# Substitutions in a minibinder against a Streptomyces Fic toxin

The target was the toxin component of a Fic family toxin-antitoxin system from Streptomyces, or possibly one domain of it.

Target sequence: MDLHIDVPWILQVAEVAGAADPAPDDYGIPVAAVACHRAELLETPVYEGPYARAAALVHILGRCRWLERSNMAVAAATGVMYLEASGIPVKPTREDAVALRDMLRDPACTTARLATLLQTWPRST

Starting 74-residue minibinder: STVDVNALSPEQARLLLRAVLRERLERMLASDDPAERRSFFETIQEVAYAPRGSAAYRAILARELRRAGIEVIQ

The predicted pose of the binder on its target:
């Protein structure tokens, strides 16, 4: 199922997951995240499947500062909530959160690498 | 104490709902119950699309306050 989200969804995640009720500094960033997440090329989705679509959101929200604080936590929470809404329950560990943070800080970070990382989050153990 | 959700300003309702949902988020992060996690995520989506200051927003606030054990006037 192709779940697409929009700016109000991201803003609500930021309200709940952000420490001390962080104010947005740049509403253009969640607008860009939604546009990227929904992108099509020649009538074909650029990001196919729930992990790629989550990664498209997480990549922009985690690498472009748009909240006065908690940008990476909000990016991670958005990824979790998107996957859960897509029917994929996840419970990332502290180690998973550290790996995500490190990947988002890496200048070579891509949505494909993020999607691969997110695919390790629904563990059966 | 009892909360009258219709007496709150839109900003007061927002701040109170944020506080209740943050408390619920912390409990969800400690839980292994997938239904509890799904219910929480469905609530976040519902709130996201309720206009601020609306009766729908206040109804969600009332429900979440009751879930937290707080008496509510609607």
């Amino acid at each position: 199922m192709d779940l697409h989200i929009d700016v109000p969804w991201i803003l609500q995640v930021a309200e709940v997951a952000g420490a001390a009720d962080p104010a947005p500094d740049d509403y253009g960033i969640p607008v860009a995240a939604v546009a990227c997440h929904r992108a099509e090329l020649l009538e074909t989705p650029v990001y196919e499947g729930p992990y790629a679509r989550a990664a498209a959101l997480v990549h922009i929200l985690g690498r472009c500062r748009w909240l006065e604080r908690s940008n990476m936590a909000v990016a991670a929470a958005t990824g979790v909530m998107y996957l859960e809404a897509s029917g994929i329950p996840v419970k990332p560990t502290r180690e998973d959160a550290v790996a995500l943070r490190d990947m988002l800080r890496d200048p070579a970070c891509t949505t494909a690498r993020l999607a691969t990382l997110l695919q390790t989050w629904p563990r059966s153990t | 104490s009892t909360v009258d959700v219709n007496a709150l300003s839109p900003e007061q309702a927002r701040l109170l709902l944020r506080a209740v949902l943050r408390e619920r988020l912390e409990r969800m992060l400690a839980s292994d119950d997938p239904a509890e996690r799904r219910s929480f995520f469905e609530t976040i989506q519902e709130v996201a699309y309720a206009p601020r200051g609306s009766a729908a927003y206040r109804a969600i606030l009332a429900r979440e306050l009751r879930r937290a054990g707080i008496e509510v006037i609607q």

The target site combined acidic residues (Asp6, Glu15, Asp21, Glu84) with nonpolar ones (Pro8, Val16, Met81), along with Gln12 and Lys91. The binder met it with its first two helices and adjoining loops.

All structures and outcomes here came from computation, not from measurements of binding. Each round made substitutions in the working design, the best binder so far, and was judged against it.

## Round 1: Histidine in place of Arg14, leucine in place of Ile44

These substitutions were predicted to weaken binding greatly. Arg14, in helix 1, had formed salt bridges with target Glu15 and Asp21, while Ile44, in helix 2, lay against target Gln12 and Val16. Shorter, mostly neutral histidine probably could not sustain those bridges, but the variant had no reliable placement to inspect.

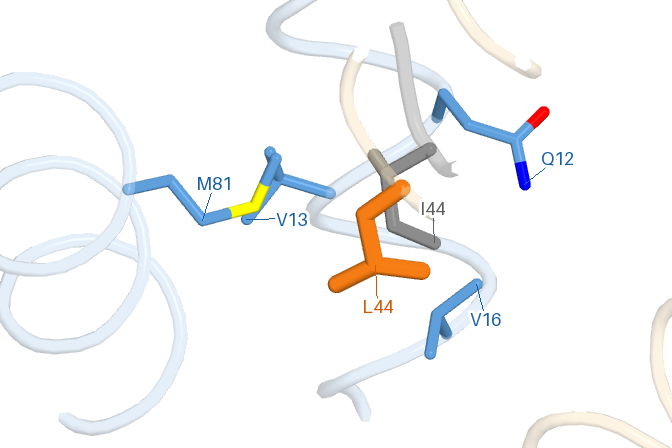
Leucine in place of Ile44 near target Gln12, Val16 and Met81, with the old side chain gray, the new orange and target residues blue. Throughout, dashed lines are the polar contacts of just the one model drawn; the text goes by what most predictions agree on, which may be fewer bonds.

## Round 2: Glutamate in place of Arg38, leucine in place of Val47

Predicted binding fell sharply, leaving no dependable model of the complex. In helix 2, Arg38 had grazed target Glu84 and Gly87, and Val47 had rested on target Gln12. Repulsion from Glu84 or crowding by leucine could have been responsible.

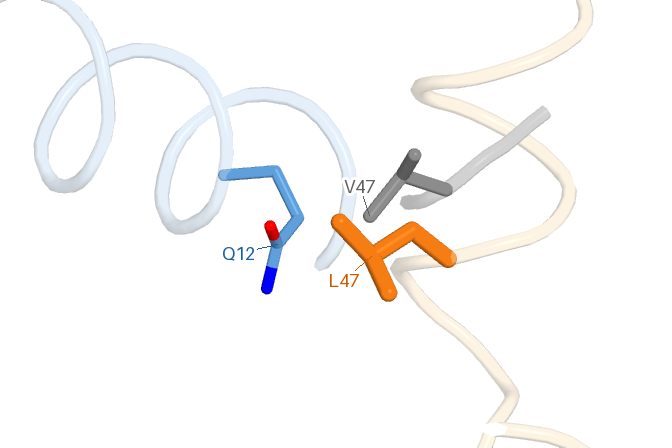
Leucine in place of Val47 beside target Gln12.

## Round 3: Leucine in place of Arg22, methionine in place of Phe41

This pair was predicted to weaken binding severely, and the binder's position became uncertain. Arg22, in helix 1, had hydrogen-bonded to the target backbone at Val16 and Gly18, which a leucine side chain cannot do. Any effect of replacing Phe41, in helix 2 against target Met81 and Glu84, could not be separated.

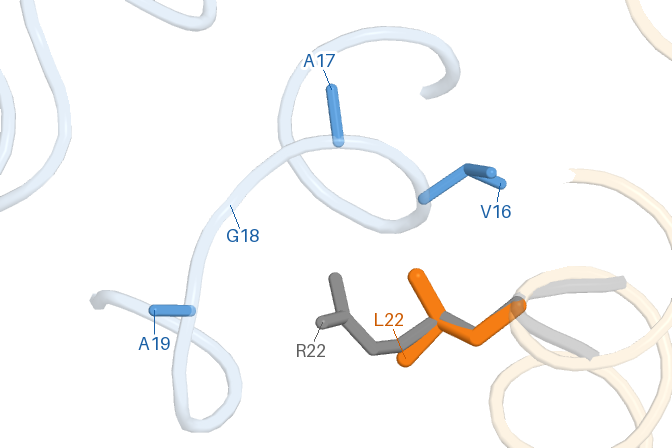
Leucine in place of Arg22, overlaid on the earlier pose, near target Val16 and Gly18.

## Round 4: Leucine in place of Phe41

This substitution was predicted to strengthen binding, and it entered the working design. Leucine kept the contacts with target Met81 and Glu84 and added Ala85. Binder Leu25 reached target Ala17, and a backbone hydrogen bond to target Lys91 passed from binder Ser31 to Ala30. Meanwhile, binder Ile44 and Gln45 eased away from target Val16 and Trp9, respectively. Removing the rigid ring may have let the helices settle differently.

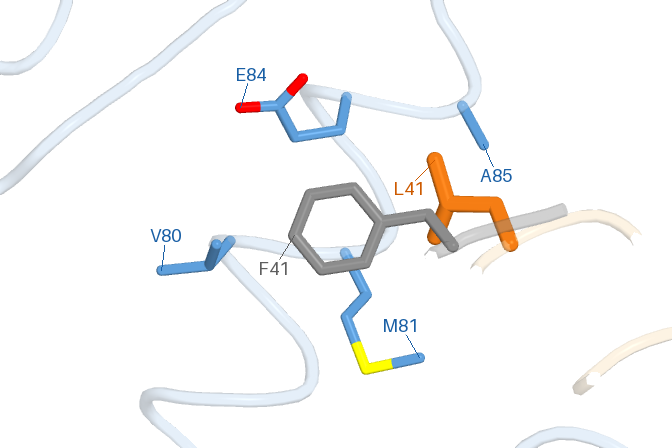
Leucine in place of Phe41 among target Met81, Glu84 and Ala85.

## Round 5: Threonine in place of Val47, glutamine in place of Ala48

Much weaker binding was predicted, without a trustworthy arrangement of the partners. Both original residues had touched target Gln12, and Ala48 also sat against target Pro8, where glutamine may have been too large.

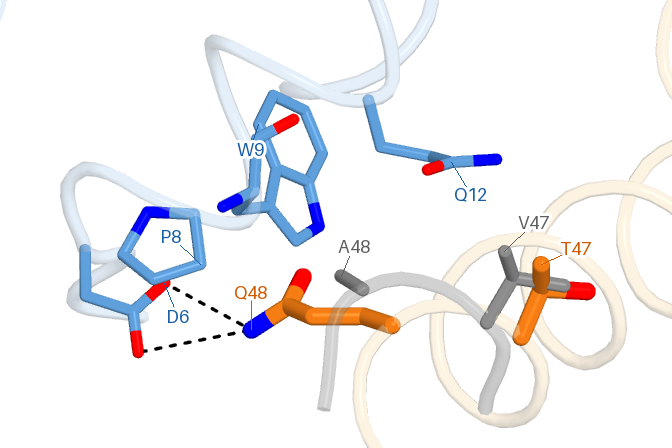
Threonine and glutamine in place of Val47 and Ala48 near target Pro8 and Gln12.

## Round 6: Methionine in place of both Leu41 and Ala48

The two methionines were predicted to weaken binding markedly. Leu41 had fitted against target Met81, Glu84 and Ala85, and Ala48 against target Pro8 and Gln12. Crowding at position 48 was again plausible, though the model was too uncertain to show it.

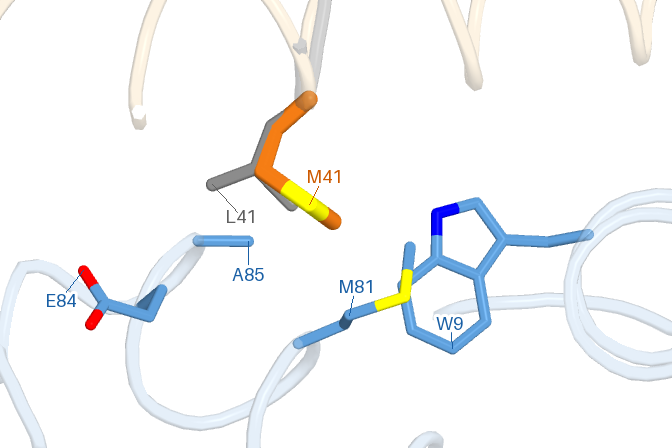
Methionine in place of Leu41, overlaid on the earlier pose, near target Met81 and Glu84.

## Round 7: Glutamate in place of Arg14

On its own, this charge reversal was predicted to weaken binding greatly, and no credible complex emerged. It replaced the salt-bridge partner of target Glu15 and Asp21 with another acid, probably turning attraction into repulsion.

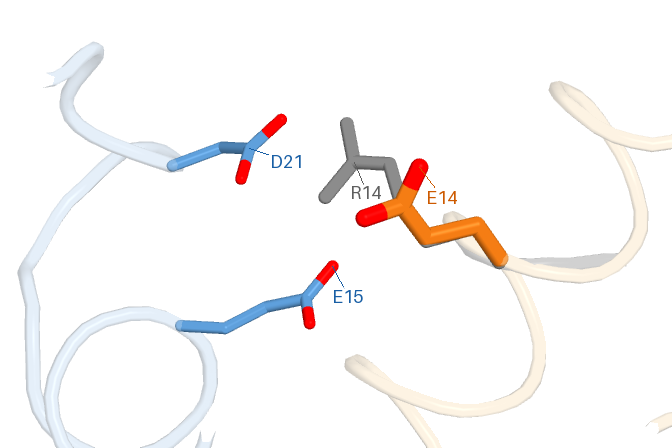
Glutamate in place of Arg14, overlaid on the earlier pose, beside target Glu15 and Asp21.

## Round 8: Valine in place of Leu25, histidine in place of Met28

Modelled binding became far weaker, with the interface unresolved. In helix 1, Leu25 had covered target Val16 and Ala17, while Met28 brushed target Val80. Shorter valine and more polar histidine presumably suited this nonpolar surface less well.

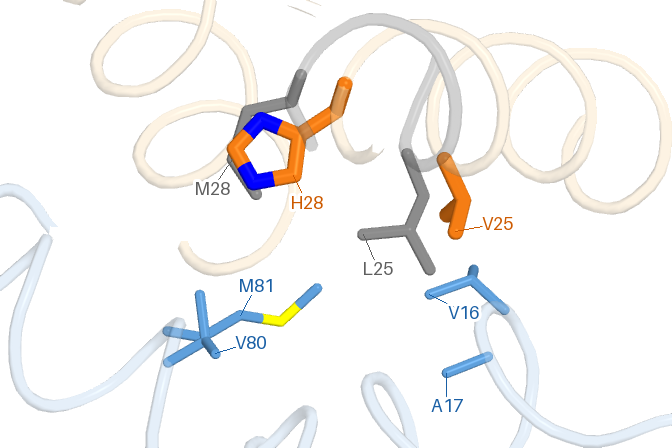
Valine and histidine in place of Leu25 and Met28 near target Val16, Ala17 and Val80.

## Round 9: Isoleucine in place of Arg37, lysine in place of Arg52

Together these were predicted to weaken binding steeply, and the binder could not be placed reliably. Arg37, in helix 2, had formed a salt bridge with target Glu84, as loop residue Arg52 had with target Glu15. Isoleucine removed one charge and lysine shortened the other's reach; either could have mattered.

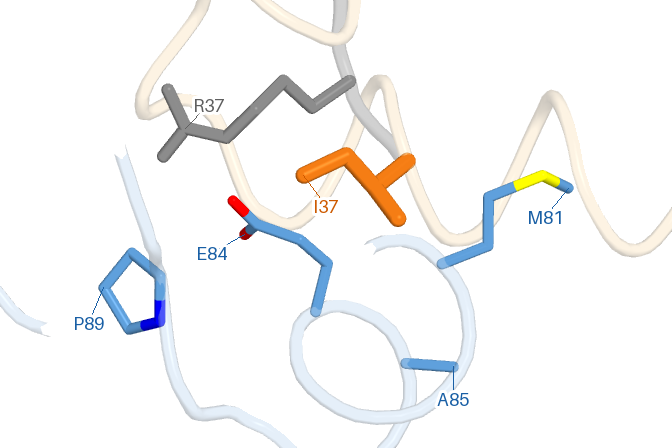
Isoleucine in place of Arg37 near target Glu84 and Pro89.

## Round 10: Aspartate in place of Phe40

A large loss of predicted binding followed, with no well-defined complex. Phe40, in helix 2, had leaned on target Met81. Aspartate probably sacrificed that hydrophobic packing while introducing a charge that was costly to bury.

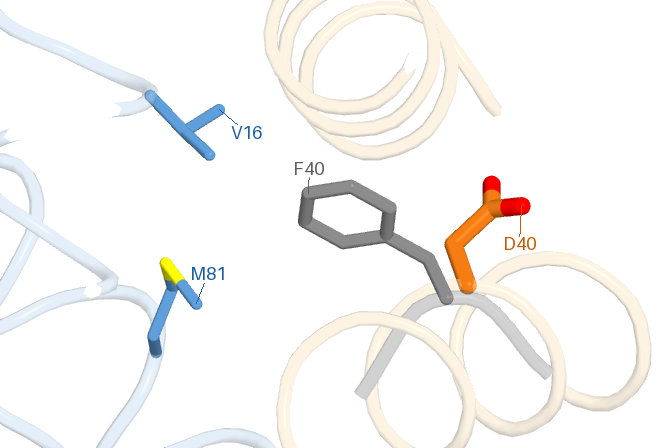
Aspartate in place of Phe40, overlaid on the earlier pose, near target Val16 and Met81.

## Round 11: Asparagine in place of Arg22, histidine in place of Tyr49

The variant was predicted to bind far more weakly, in no clear orientation. Asparagine may have been too short to reproduce arginine's hydrogen bonds to the target backbone. Tyr49, in helix 2, had hydrogen-bonded to target Asp6 and touched Pro8, so the cause remained ambiguous.

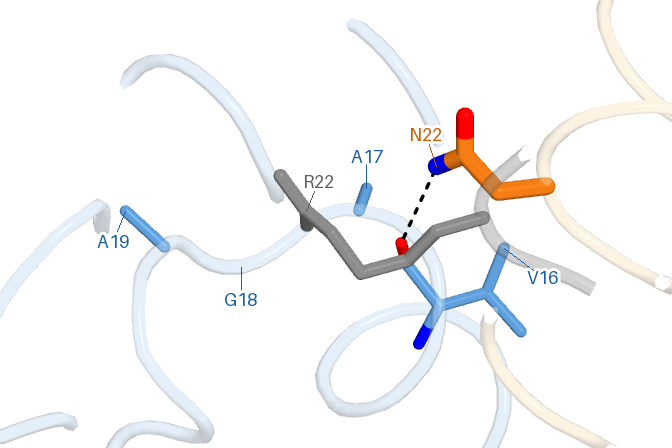
Asparagine in place of Arg22 near target Val16 and Gly18.

## Round 12: Glutamate in place of Arg14, valine in place of Ala30

These substitutions were predicted to weaken binding heavily and gave no dependable structure. Ala30, in helix 1, had bonded to target Lys91 through its backbone. Valine's effect was unknown, since the charge reversal beside target Glu15 and Asp21 had sufficed for such a loss in round 7.

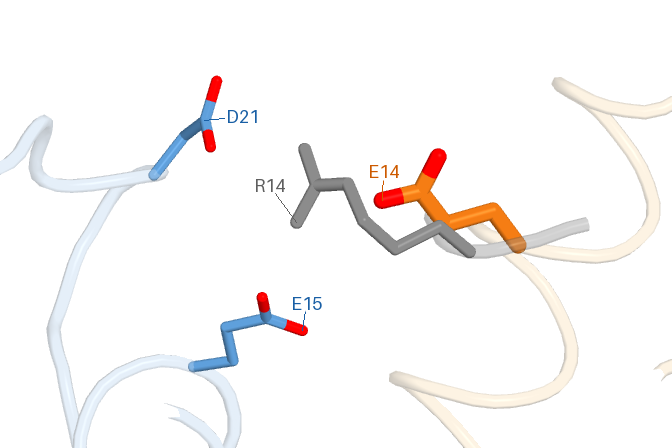
Glutamate in place of Arg14 beside target Glu15 and Asp21.

## Round 13: Glutamine in place of Arg18, histidine in place of Leu21

Computed binding weakened greatly with these helix 1 substitutions. Glutamine kept a hydrogen bond to the backbone of target Glu15 but lost the one to Gly18 and the salt bridge with Asp21. Histidine only skimmed target Val16, where leucine had packed, and binder Ala48 lost contact with target Gln12. Both charge pairing and nonpolar fit appeared to suffer.

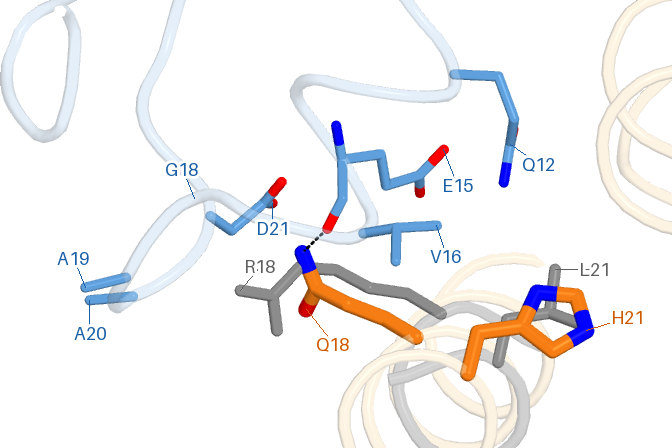
Glutamine and histidine in place of Arg18 and Leu21 near target Glu15, Val16 and Asp21.

## Round 14: Threonine in place of Val47, histidine in place of Tyr49

This pair was predicted to strengthen binding greatly, and both joined Leu41 in the working design. Threonine still lay against target Gln12, and histidine retained the hydrogen bond to target Asp6 and the contact with Pro8. Such similar contacts did not explain the gain. The result did suggest that glutamine at 48 and asparagine at 22 had driven the losses in rounds 5 and 11.

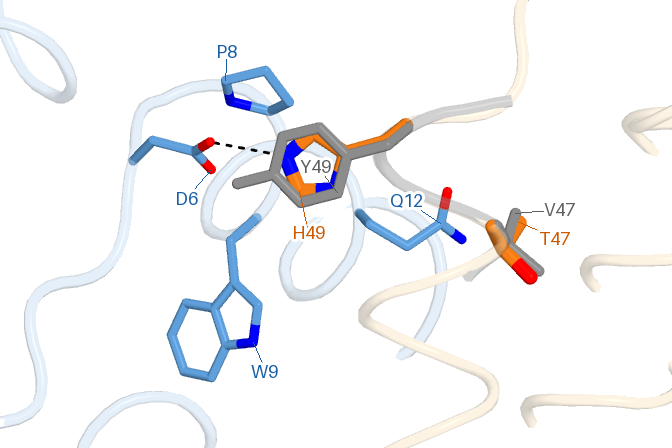
Threonine and histidine in place of Val47 and Tyr49 near target Asp6, Pro8 and Gln12.

## Round 15: Arginine in place of Gln45, glutamine in place of His49

The prediction was for much weaker binding. Neither new helix 2 residue held a consistent contact with the target. Gln45 had only grazed target Trp9, so losing histidine's hold on target Asp6 and Pro8 seemed the likelier cause.

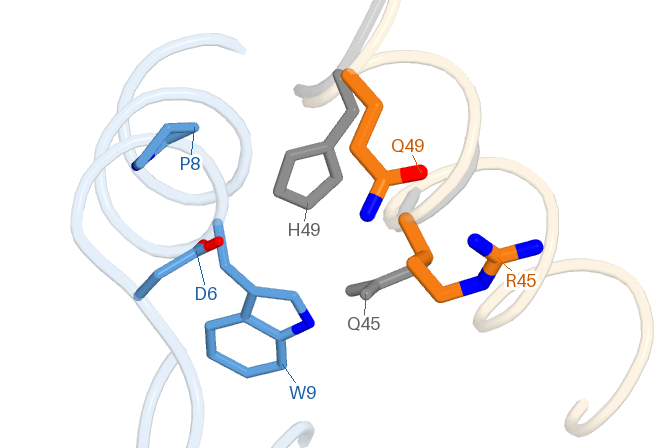
Arginine and glutamine in place of Gln45 and His49 near target Asp6, Pro8 and Trp9.

## Round 16: Methionine in place of Leu41, glutamine in place of Glu64

Predicted binding strengthened, and the working design took both substitutions. Methionine packed against target Met81 and Glu84 but no longer Ala85, and binder Arg37 gained a hydrogen bond to the backbone of target Val90. Position 64, in helix 3, had no lasting target contact before or after, although removing its negative charge might have suited the acidic site. Neither substitution could be credited alone, but methionine at 41 now seemed a less likely culprit in rounds 3 and 6.

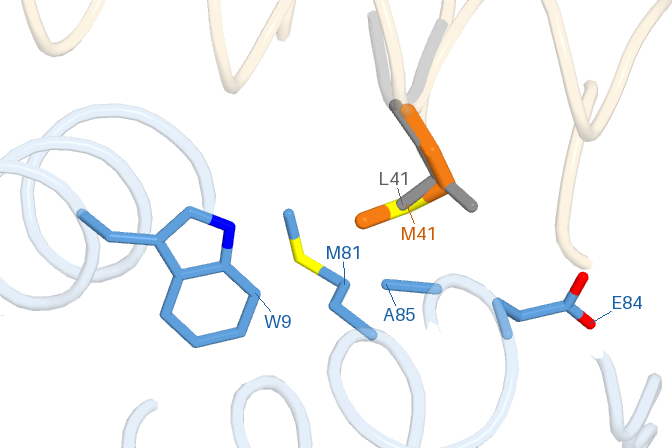
Methionine in place of Leu41 near target Met81, Glu84 and Ala85.

## Round 17: Lysine in place of Arg22

Predicted binding was essentially unchanged, so Arg22 stayed. Lysine lost the packing against target Val16 but preserved the hydrogen bonds to the target backbone at Val16 and Gly18. A long, positively charged donor apparently supplied what leucine and asparagine had lacked.

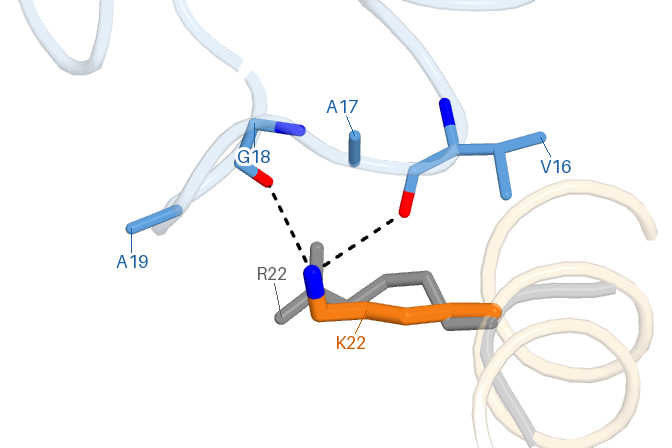
Lysine in place of Arg22 near target Val16 and Gly18.

## The final design

The best design came from round 16 and was predicted to bind far more strongly than the start. It carried methionine in place of Phe41, threonine in place of Val47, histidine in place of Tyr49 and glutamine in place of Glu64.

Final sequence: STVDVNALSPEQARLLLRAVLRERLERMLASDDPAERRSFMETIQETAHAPRGSAAYRAILARQLRRAGIEVIQ

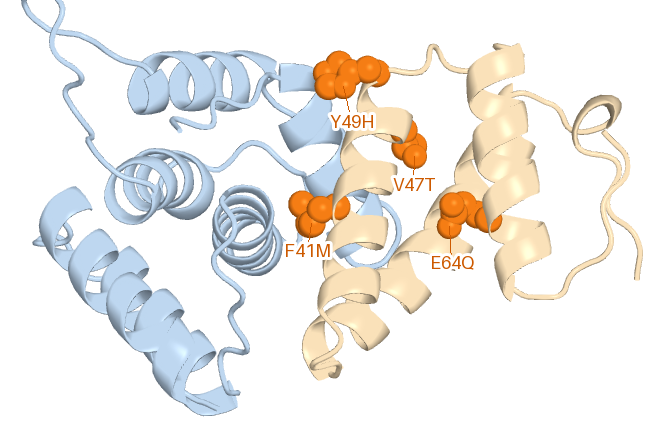
The final complex, with the target pale blue, the binder pale orange and side chains differing from the start as orange spheres.

## What the predictions favored

The predictions favored long, positive binder side chains: Arg14, Arg18 and Arg52 around target Glu15 and Asp21, Arg37 at target Glu84, and arginine or lysine at 22 for the target backbone. They also favored nonpolar cover, with binder Leu21 and Leu25 over target Val16, and binder Phe40 and methionine or leucine at 41 against target Met81. Near target Asp6, Pro8 and Gln12, the preferred binder combination was compact Thr47, small Ala48 and hydrogen-bonding His49.

The clearest things to avoid were acids at binder positions 14 and 40, each tested alone. Paired substitutions argued more tentatively against bulk at 48, glutamine at 49, loss of positive charge at the interface, and smaller or more polar residues over the target's nonpolar patch.